Engineer: One leucine on a strand of this Campylobacter thermonuclease family protein meets several side chains of our starting nanobody.

The target is: MIDGDTLDILSVRGQERVRIYGIDAPELGQEFGLQSKTYLQQLVLNQKLTIFYKDKDRYDRIVARITRREEDVGKRLVSEGYAWAYWAKNYELEQMKAKEQKKGLWRAKNPKEPSKWRKANR

The starting nanobody is: QVQLQESGGGLVQPGGSLRLSCAASGFTISTYNVGWFRQAPGKEREFVAASIRSRGTTNYADSVKGRFTISTDNAKNTVYLQMNSLNSGDTAVYYCAAWERRPLRGGAFVVSVYWGQGTQVTVSS

The two are predicted to dock like this:
């Protein structure tokens, strides 16, 4: 299950999955989910990334803050309306501005939080 | 601009052979780990073969060991996958990849991962 807040990196023993800290992107089956995934792919494909490790979650994913060319990827996704601020105190201002400017997913009248969508569609 | 370009895919009969090539531009493959991955319809991308620069070793998926050989030509900046004794289970889009992982202090690390666009290999009788 890949969406707009998770990416794979390679290691000597296979692939490792990285979950971007502090955001939650629409699920692939949810409205705007494909757009969010596509935006992240375009942003990070064939790019040098710096991974600031935070934790491992129960799915054995690296939970991390990620930068590209010193730009915070999670911040970029929230600022442009491709993900919600989630758990993180760092991105709430960016989310407020994206809502005010009706960027990305905020063009919908009542966008559904991905966590609530997941509960409704389990 | 960094690019990986695969070639050499196609249709082959069971038991046949193909040699895939992956030409790199915009970076030097000799400083990277390089490898091949494949994705069959309806399945997740899976590891096939890798040449691990830091260890000087090669690794293969069990399903291809003894049949496939990864190699590199640093002068041509190209990675190869020689595929022998092909069977229908080898039908997939094959992707070339190059990557590095460089540790930093405090548990941070830098990754560079480059993927090719893929080349189709079809094994059919």
């Amino acid at each position: 299950m890949i969406d707009g807040d998770t990416l794979d990196i390679l290691s000597v023993r296979g692939q490792e999955r990285v979950r971007i800290y502090g955001i939650d992107a629409p699920e692939l089956g949810q409205e705007f989910g494909l757009q969010s995934k596509t935006y992240l792919q375009q942003l990070v494909l064939n790019q040098k990334l710096t991974i600031f490790y935070k934790d491992k979650d129960r799915y054995d994913r690296i939970v991390a803050r990620i930068t590209r060319r010193e730009e915070d990827v999670g911040k970029r996704l929230v600022s442009e309306g491709y993900a919600w601020a989630y758990w993180a105190k760092n991105y709430e201002l960016e989310q407020m501005k994206a809502k005010e400017q009706k960027k990305g997913l905020w063009r919908a009248k009542n966008p559904k939080e991905p966590s609530k969508w997941r509960k409704a569609n389990r | 601009q960094v690019q990986l370009q695969e070639s050499g895919g196609g249709l082959v009969q069971p038991g046949g052979s193909l040699r895939l090539s992956c030409a790199a531009s915009g970076f030097t493959i000799s400083t990277y780990n390089v490898g091949w991955f494949r994705q069959a319809p309806g399945k997740e991308r899976e590891f096939v073969a890798a040449s691990i620069r830091s260890r000087g070793t090669t690794n293969y998926a069990d399903s291809v060991k003894g049949r496939f050989t990864i190699s590199t030509d640093n002068a041509k900046n190209t990675v190869y996958l020689q595929m022998n004794s092909l069977n229908s289970g080898d039908t997939a889009v094959y992707y070339c990849a190059a990557w590095e992982r460089r540790p930093l202090r405090g548990g941070a690390f830098v990754v560079s991962v480059y993927w090719g666009q893929g080349t189709q290999v079809t094994v059919s009788s």

Analyst: That is the target's L10, touched by the binder's F37, W99, V113 and W115, numbering sequentially along each chain. The binder's CDR3 also pairs backbone to backbone with the target strand carrying L49 and I51. All structures and binding effects here are computed, not measured.

Engineer: The first trial is Y114W, in CDR3. It is predicted to impair recognition: true?

Analyst: Not true; predicted recognition stays steady. Tyrosine rests against the target's N46, whereas tryptophan finds no stable partner. Contacts gained and lost elsewhere may cancel out.

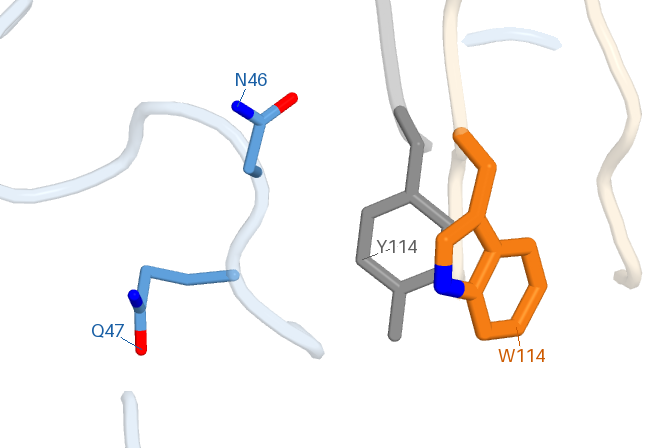
Y114W near target N46 and Q47, with the old side chain gray, the new one orange and target residues blue. The close-ups each come from a single predicted structure, whose polar contacts are dashed; the description keeps to bonds found in a majority of the models.

Engineer: Is binding preserved with I52L+R101F+V111T?

Analyst: Essentially preserved, in the prediction. In CDR2, L52 only grazes the target's V12. Position 101 trades its salt bridge with target E16 for packing against S11 and V12, while T111 adds a hydrogen bond to the L10 backbone. The salt bridge seems replaceable.

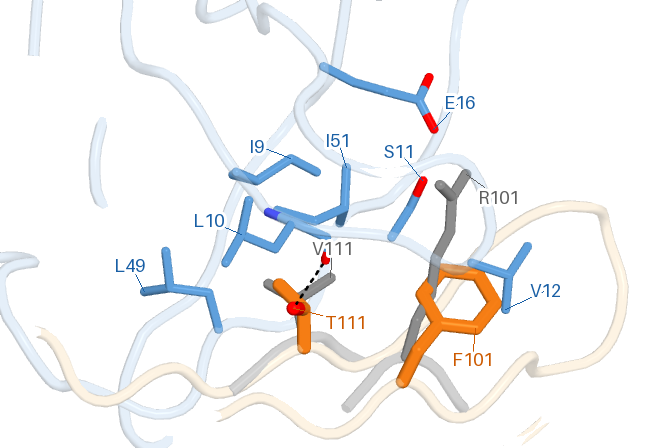
V111T and R101F with target I9, L10, S11, V12, E16, L49 and I51.

Engineer: How does binding shift, if at all, with G107I+F109L+Y114L?

Analyst: Predicted binding shifts sharply downward. In the parent, our best design so far, G107 skims target I51 and Y53, F109 lies against I9 and I51, and Y114 meets N46. The variant has no reliable placement, so contacts cannot identify the cause.

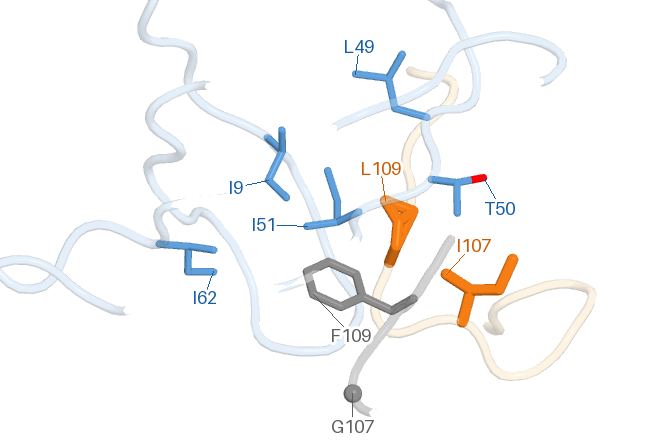
F109L and G107I with target I9, L49, T50, I51 and I62.

Engineer: Does F109L alone give better affinity than the parent has?

Analyst: No, about equal predicted affinity. Leucine loses the ring's packing against target I9 and I51 but keeps the backbone hydrogen bond to I51, and the binder's R101 gains contacts with L10 and S11. This mutation alone cannot explain the previous drop.

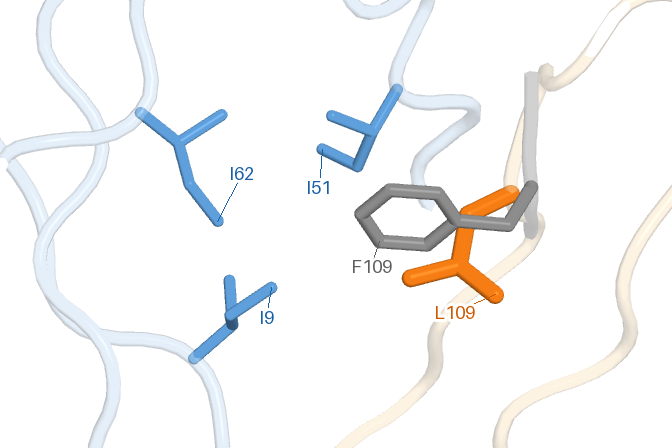
F109L with target I9, I51 and I62.

Engineer: Does W99F+G107V make the binder stickier?

Analyst: No, it is modelled as about equally sticky. F99 keeps target L10 and adds S11, V107 leans on Y53, and the framework gains contacts with Q15 and R17. Those additions bring no clear benefit.

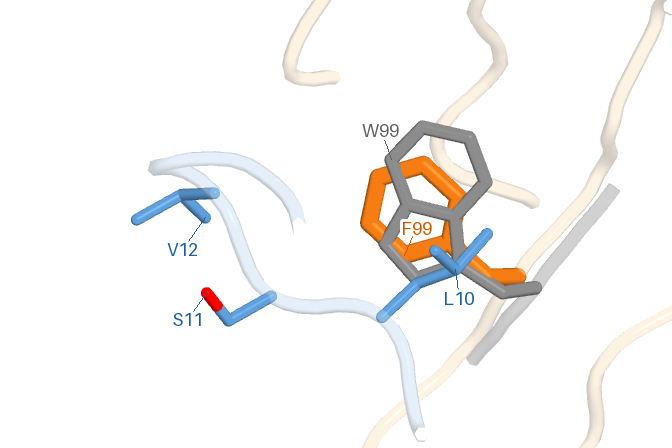
W99F with target L10, S11 and V12.

Engineer: Judge R101K+G107W: does binding drop?

Analyst: Yes, predicted binding drops steeply, with no dependable pose. Lysine keeps the charge that paired with target E16, while tryptophan replaces a residue with no side chain. That bulk might disturb the CDR3 loop, but neither mutation is isolated.

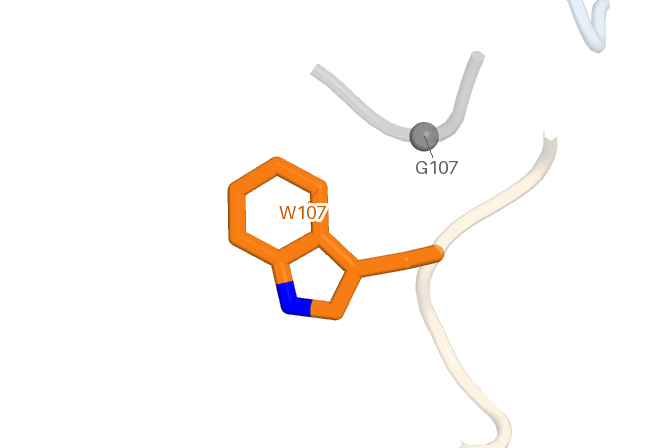
G107W laid onto the parent's pose, with no target residue close enough to draw.

Engineer: A108I+S112D would impair recognition. True?

Analyst: True, predicted recognition is severely impaired. The parent's A108 sits against target F52, and S112 brushes Q47 and K48. Aspartate might seem to suit that lysine, but the complex is too uncertain to show what either replacement does.

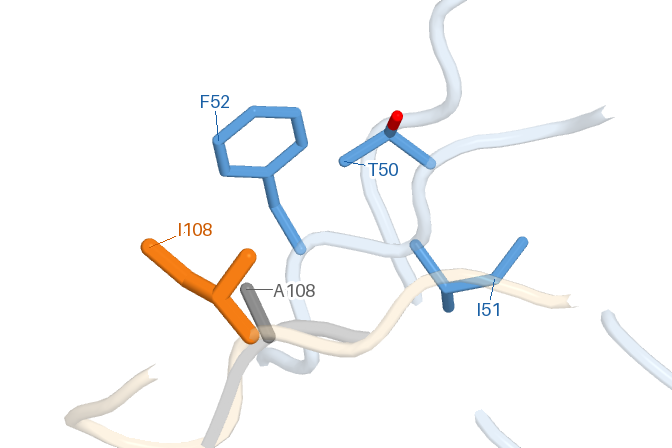
A108I with target T50, I51 and F52.

Engineer: Is binding preserved with I52L+A108G?

Analyst: No, it is predicted to be reduced, with no trustworthy pose. The original side chains touch target V12 and F52. I52L appeared in a neutral combination earlier, so I tentatively suspect glycine, which removes the methyl beside F52 and loosens the backbone.

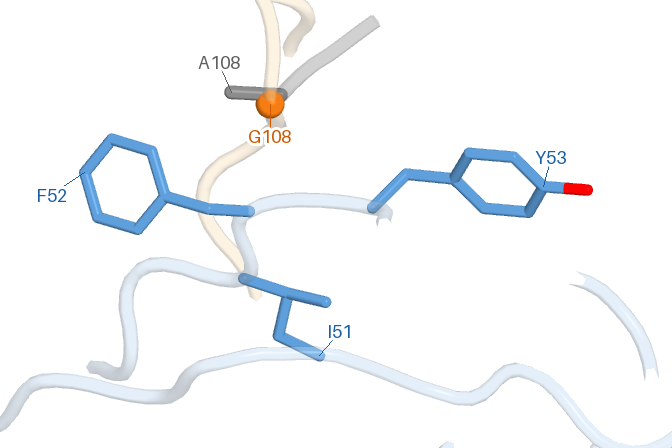
A108G with target I51, F52 and Y53.

Engineer: How does binding shift with E100F?

Analyst: It doesn't shift in the prediction. This CDR3 glutamate hardly reaches target K48, while phenylalanine packs against it. Lysine's long hydrocarbon stem can accommodate a ring, but without evident gain here.

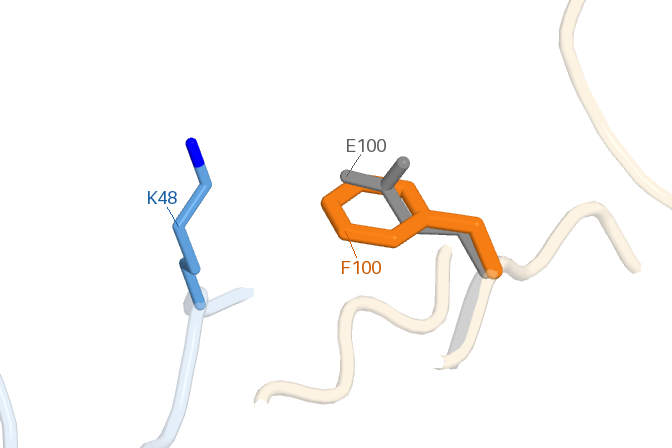
E100F with target K48.

Engineer: Does G107P+S112T give better affinity than the parent?

Analyst: No, computed affinity is about equal. Proline adds packing and a backbone hydrogen bond with target Y53, while threonine, like serine, only brushes Q47 and K48. Position 107 evidently need not be glycine.

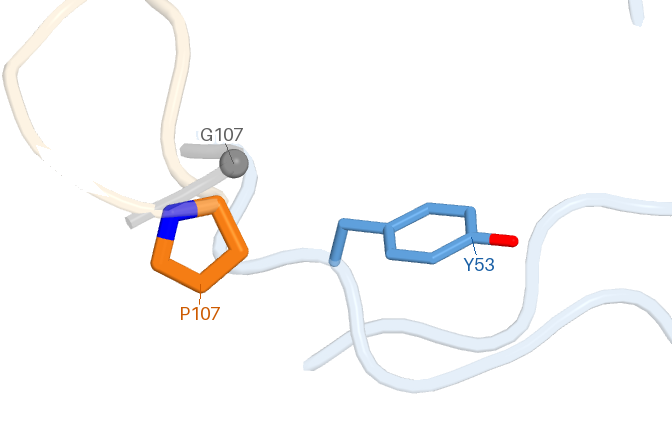
G107P with target Y53.

Engineer: Does R101V+F109T make it stickier?

Analyst: No, it is predicted to be less sticky. Valine cannot form the salt bridge to target E16, and threonine puts a small polar group where phenylalanine covered I9 and I51. The combined loss may matter, though no convincing pose confirms that.

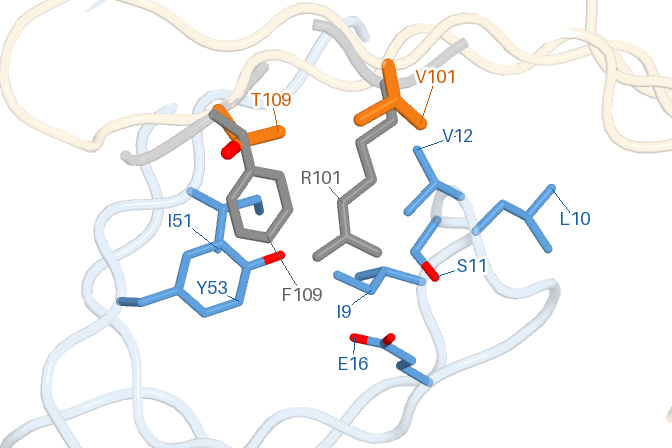
F109T and R101V with target I9, L10, S11, V12, E16, I51 and Y53.

Engineer: Judge V110T: does binding drop?

Analyst: No, predicted binding holds steady. Threonine, shaped much like valine, keeps the contact with target K48 and adds T50. This fairly polar patch apparently accepts either. The starting design remains the parent.

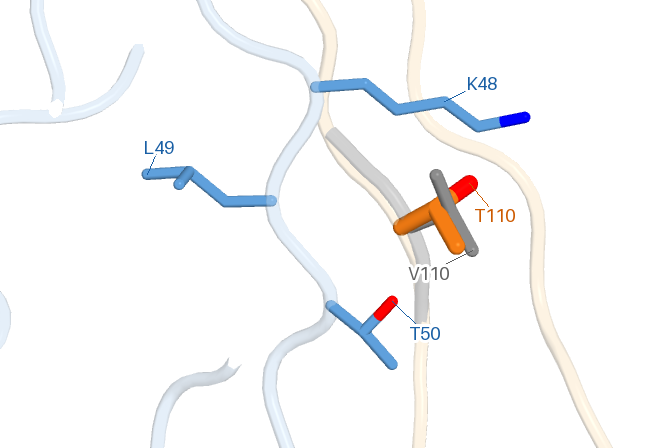
V110T with target K48, L49 and T50.

Engineer: G107S+A108D would impair recognition. True?

Analyst: Not true; predicted recognition improves, and this becomes the parent. S107 rests on target Y53, which glycine scarcely reached. D108 keeps alanine's contact with F52 and adds a hydrogen bond to the Y53 backbone, while the binder's F109 now reaches I62. The pair may secure this end of the strand, though their shares are unknown.

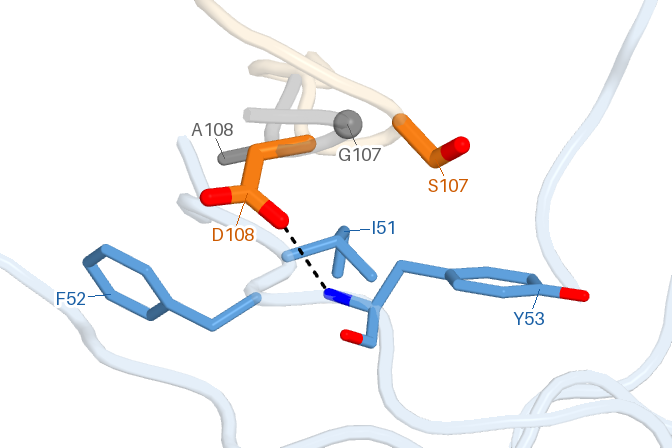
A108D and G107S with target I51, F52 and Y53.

Engineer: Is binding preserved with D108S+F109L+S112I?

Analyst: No, predicted binding is greatly reduced, and the pose is unresolved. The mutations remove the aspartate bonded to target Y53 and the ring against I9, I51 and I62, and add a greasy side chain near Q47 and K48. F109L was tolerated alone, but on the earlier parent.

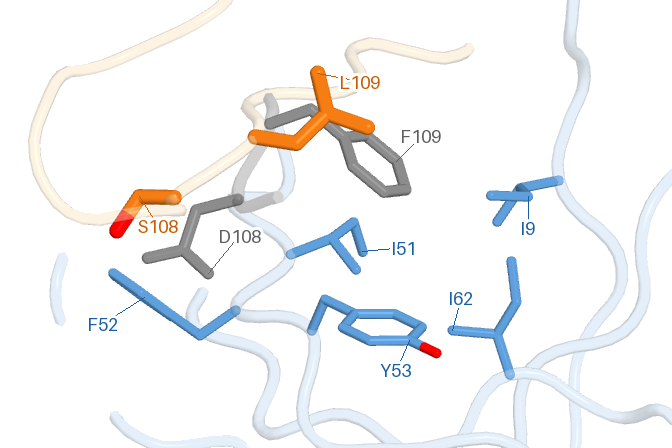
F109L and D108S with target I9, I51, F52, Y53 and I62.

Engineer: How does binding shift with V113N?

Analyst: Predicted binding shifts strongly upward, giving a new parent. Valine only packs against target L10. Asparagine keeps that contact, reaches I9 and hydrogen bonds to the L10 backbone, while the binder's W99 gains S11. The amide probably satisfies a polar group on the strand's edge, which valine cannot do.

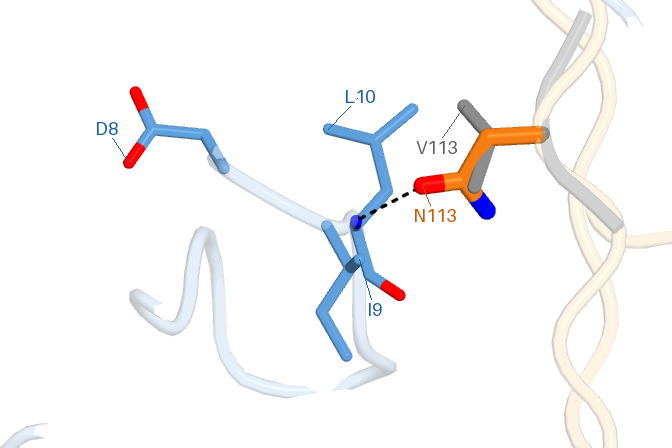
V113N with target D8, I9 and L10.

Engineer: Does R101Q+V111L+Y114W give better affinity than that parent?

Analyst: Yes, better predicted affinity, so all three are carried forward. Q101 exchanges the salt bridge with target E16 for packing and a backbone hydrogen bond at V12. L111 loses I51 but keeps I9 and its backbone pairing with L49. W114 spreads from N46 onto Q47 and K48. Y114W was neutral alone in the starting design, so its value may depend on its neighbours, and no single mutation earns the credit.

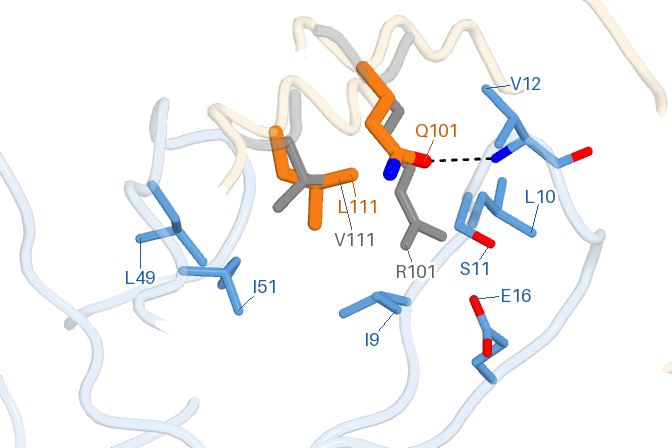
V111L and R101Q with target I9, L10, S11, V12, E16, L49 and I51.

Engineer: Does Q101T+S107F+L111F make it stickier?

Analyst: No, far less sticky in the prediction. T101 loses glutamine's hold on target V12, F107 still meets Y53, and F111 adds L10. Meanwhile the binder's N113 loses L10 entirely, and W99 loses its hydrogen bond to the S11 backbone. The larger ring at 111 may displace N113, although any of the three could contribute.

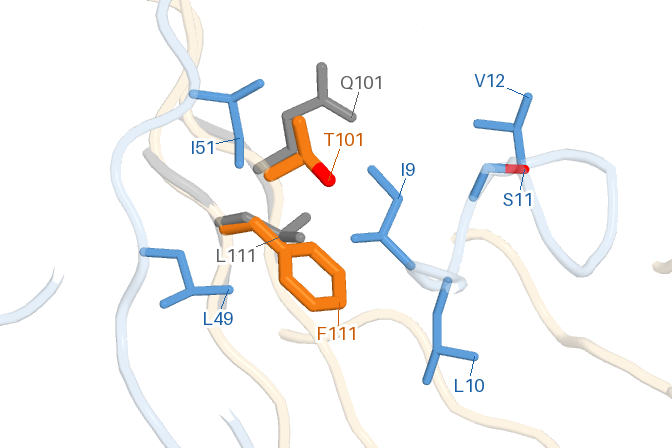
L111F and Q101T with target I9, L10, S11, V12, L49 and I51.

Engineer: Which design is best overall?

Analyst: The one carrying R101Q+G107S+A108D+V111L+V113N+Y114W. Its predicted binding is far better than the start's, and its modelled interface is confident.

Its sequence is: QVQLQESGGGLVQPGGSLRLSCAASGFTISTYNVGWFRQAPGKEREFVAASIRSRGTTNYADSVKGRFTISTDNAKNTVYLQMNSLNSGDTAVYYCAAWEQRPLRGSDFVLSNWWGQGTQVTVSS

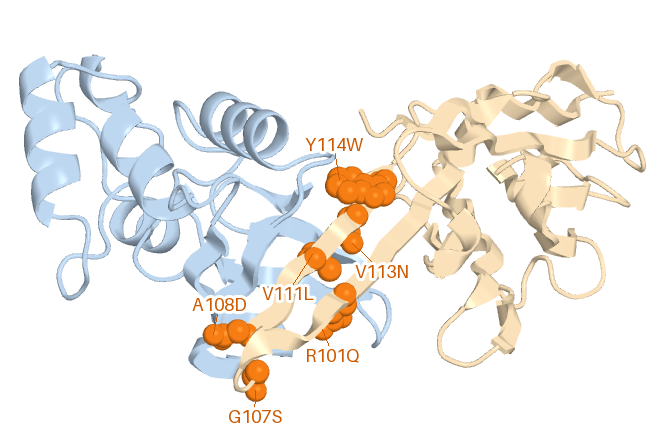
The final complex, with the target pale blue, the binder pale orange and side chains that differ from the start as orange spheres.

Engineer: What does this target want from a binder?

Analyst: The predictions favor a CDR3 paired along the target's strand, with binder positions 109 and 111 bonded to the backbones of I51 and L49. Hydrophobic F109 and L111 cover target I9, while F37, W99 and W115 surround L10.

Around that core, they favor polar side chains that reach the target's backbone. Asparagine at 113, bonded to L10, has the clearest support. Aspartate at 108 by Y53, glutamine at 101 by V12, serine at 107 and tryptophan at 114 appear in improved combinations.

They discourage isoleucine or aromatics at 107, isoleucine, glycine or serine at 108, threonine at 109, phenylalanine at 111, and aspartate or isoleucine at 112, though each appears only alongside other mutations. Extra packing alone, as at 100 or 110, brings no predicted gain.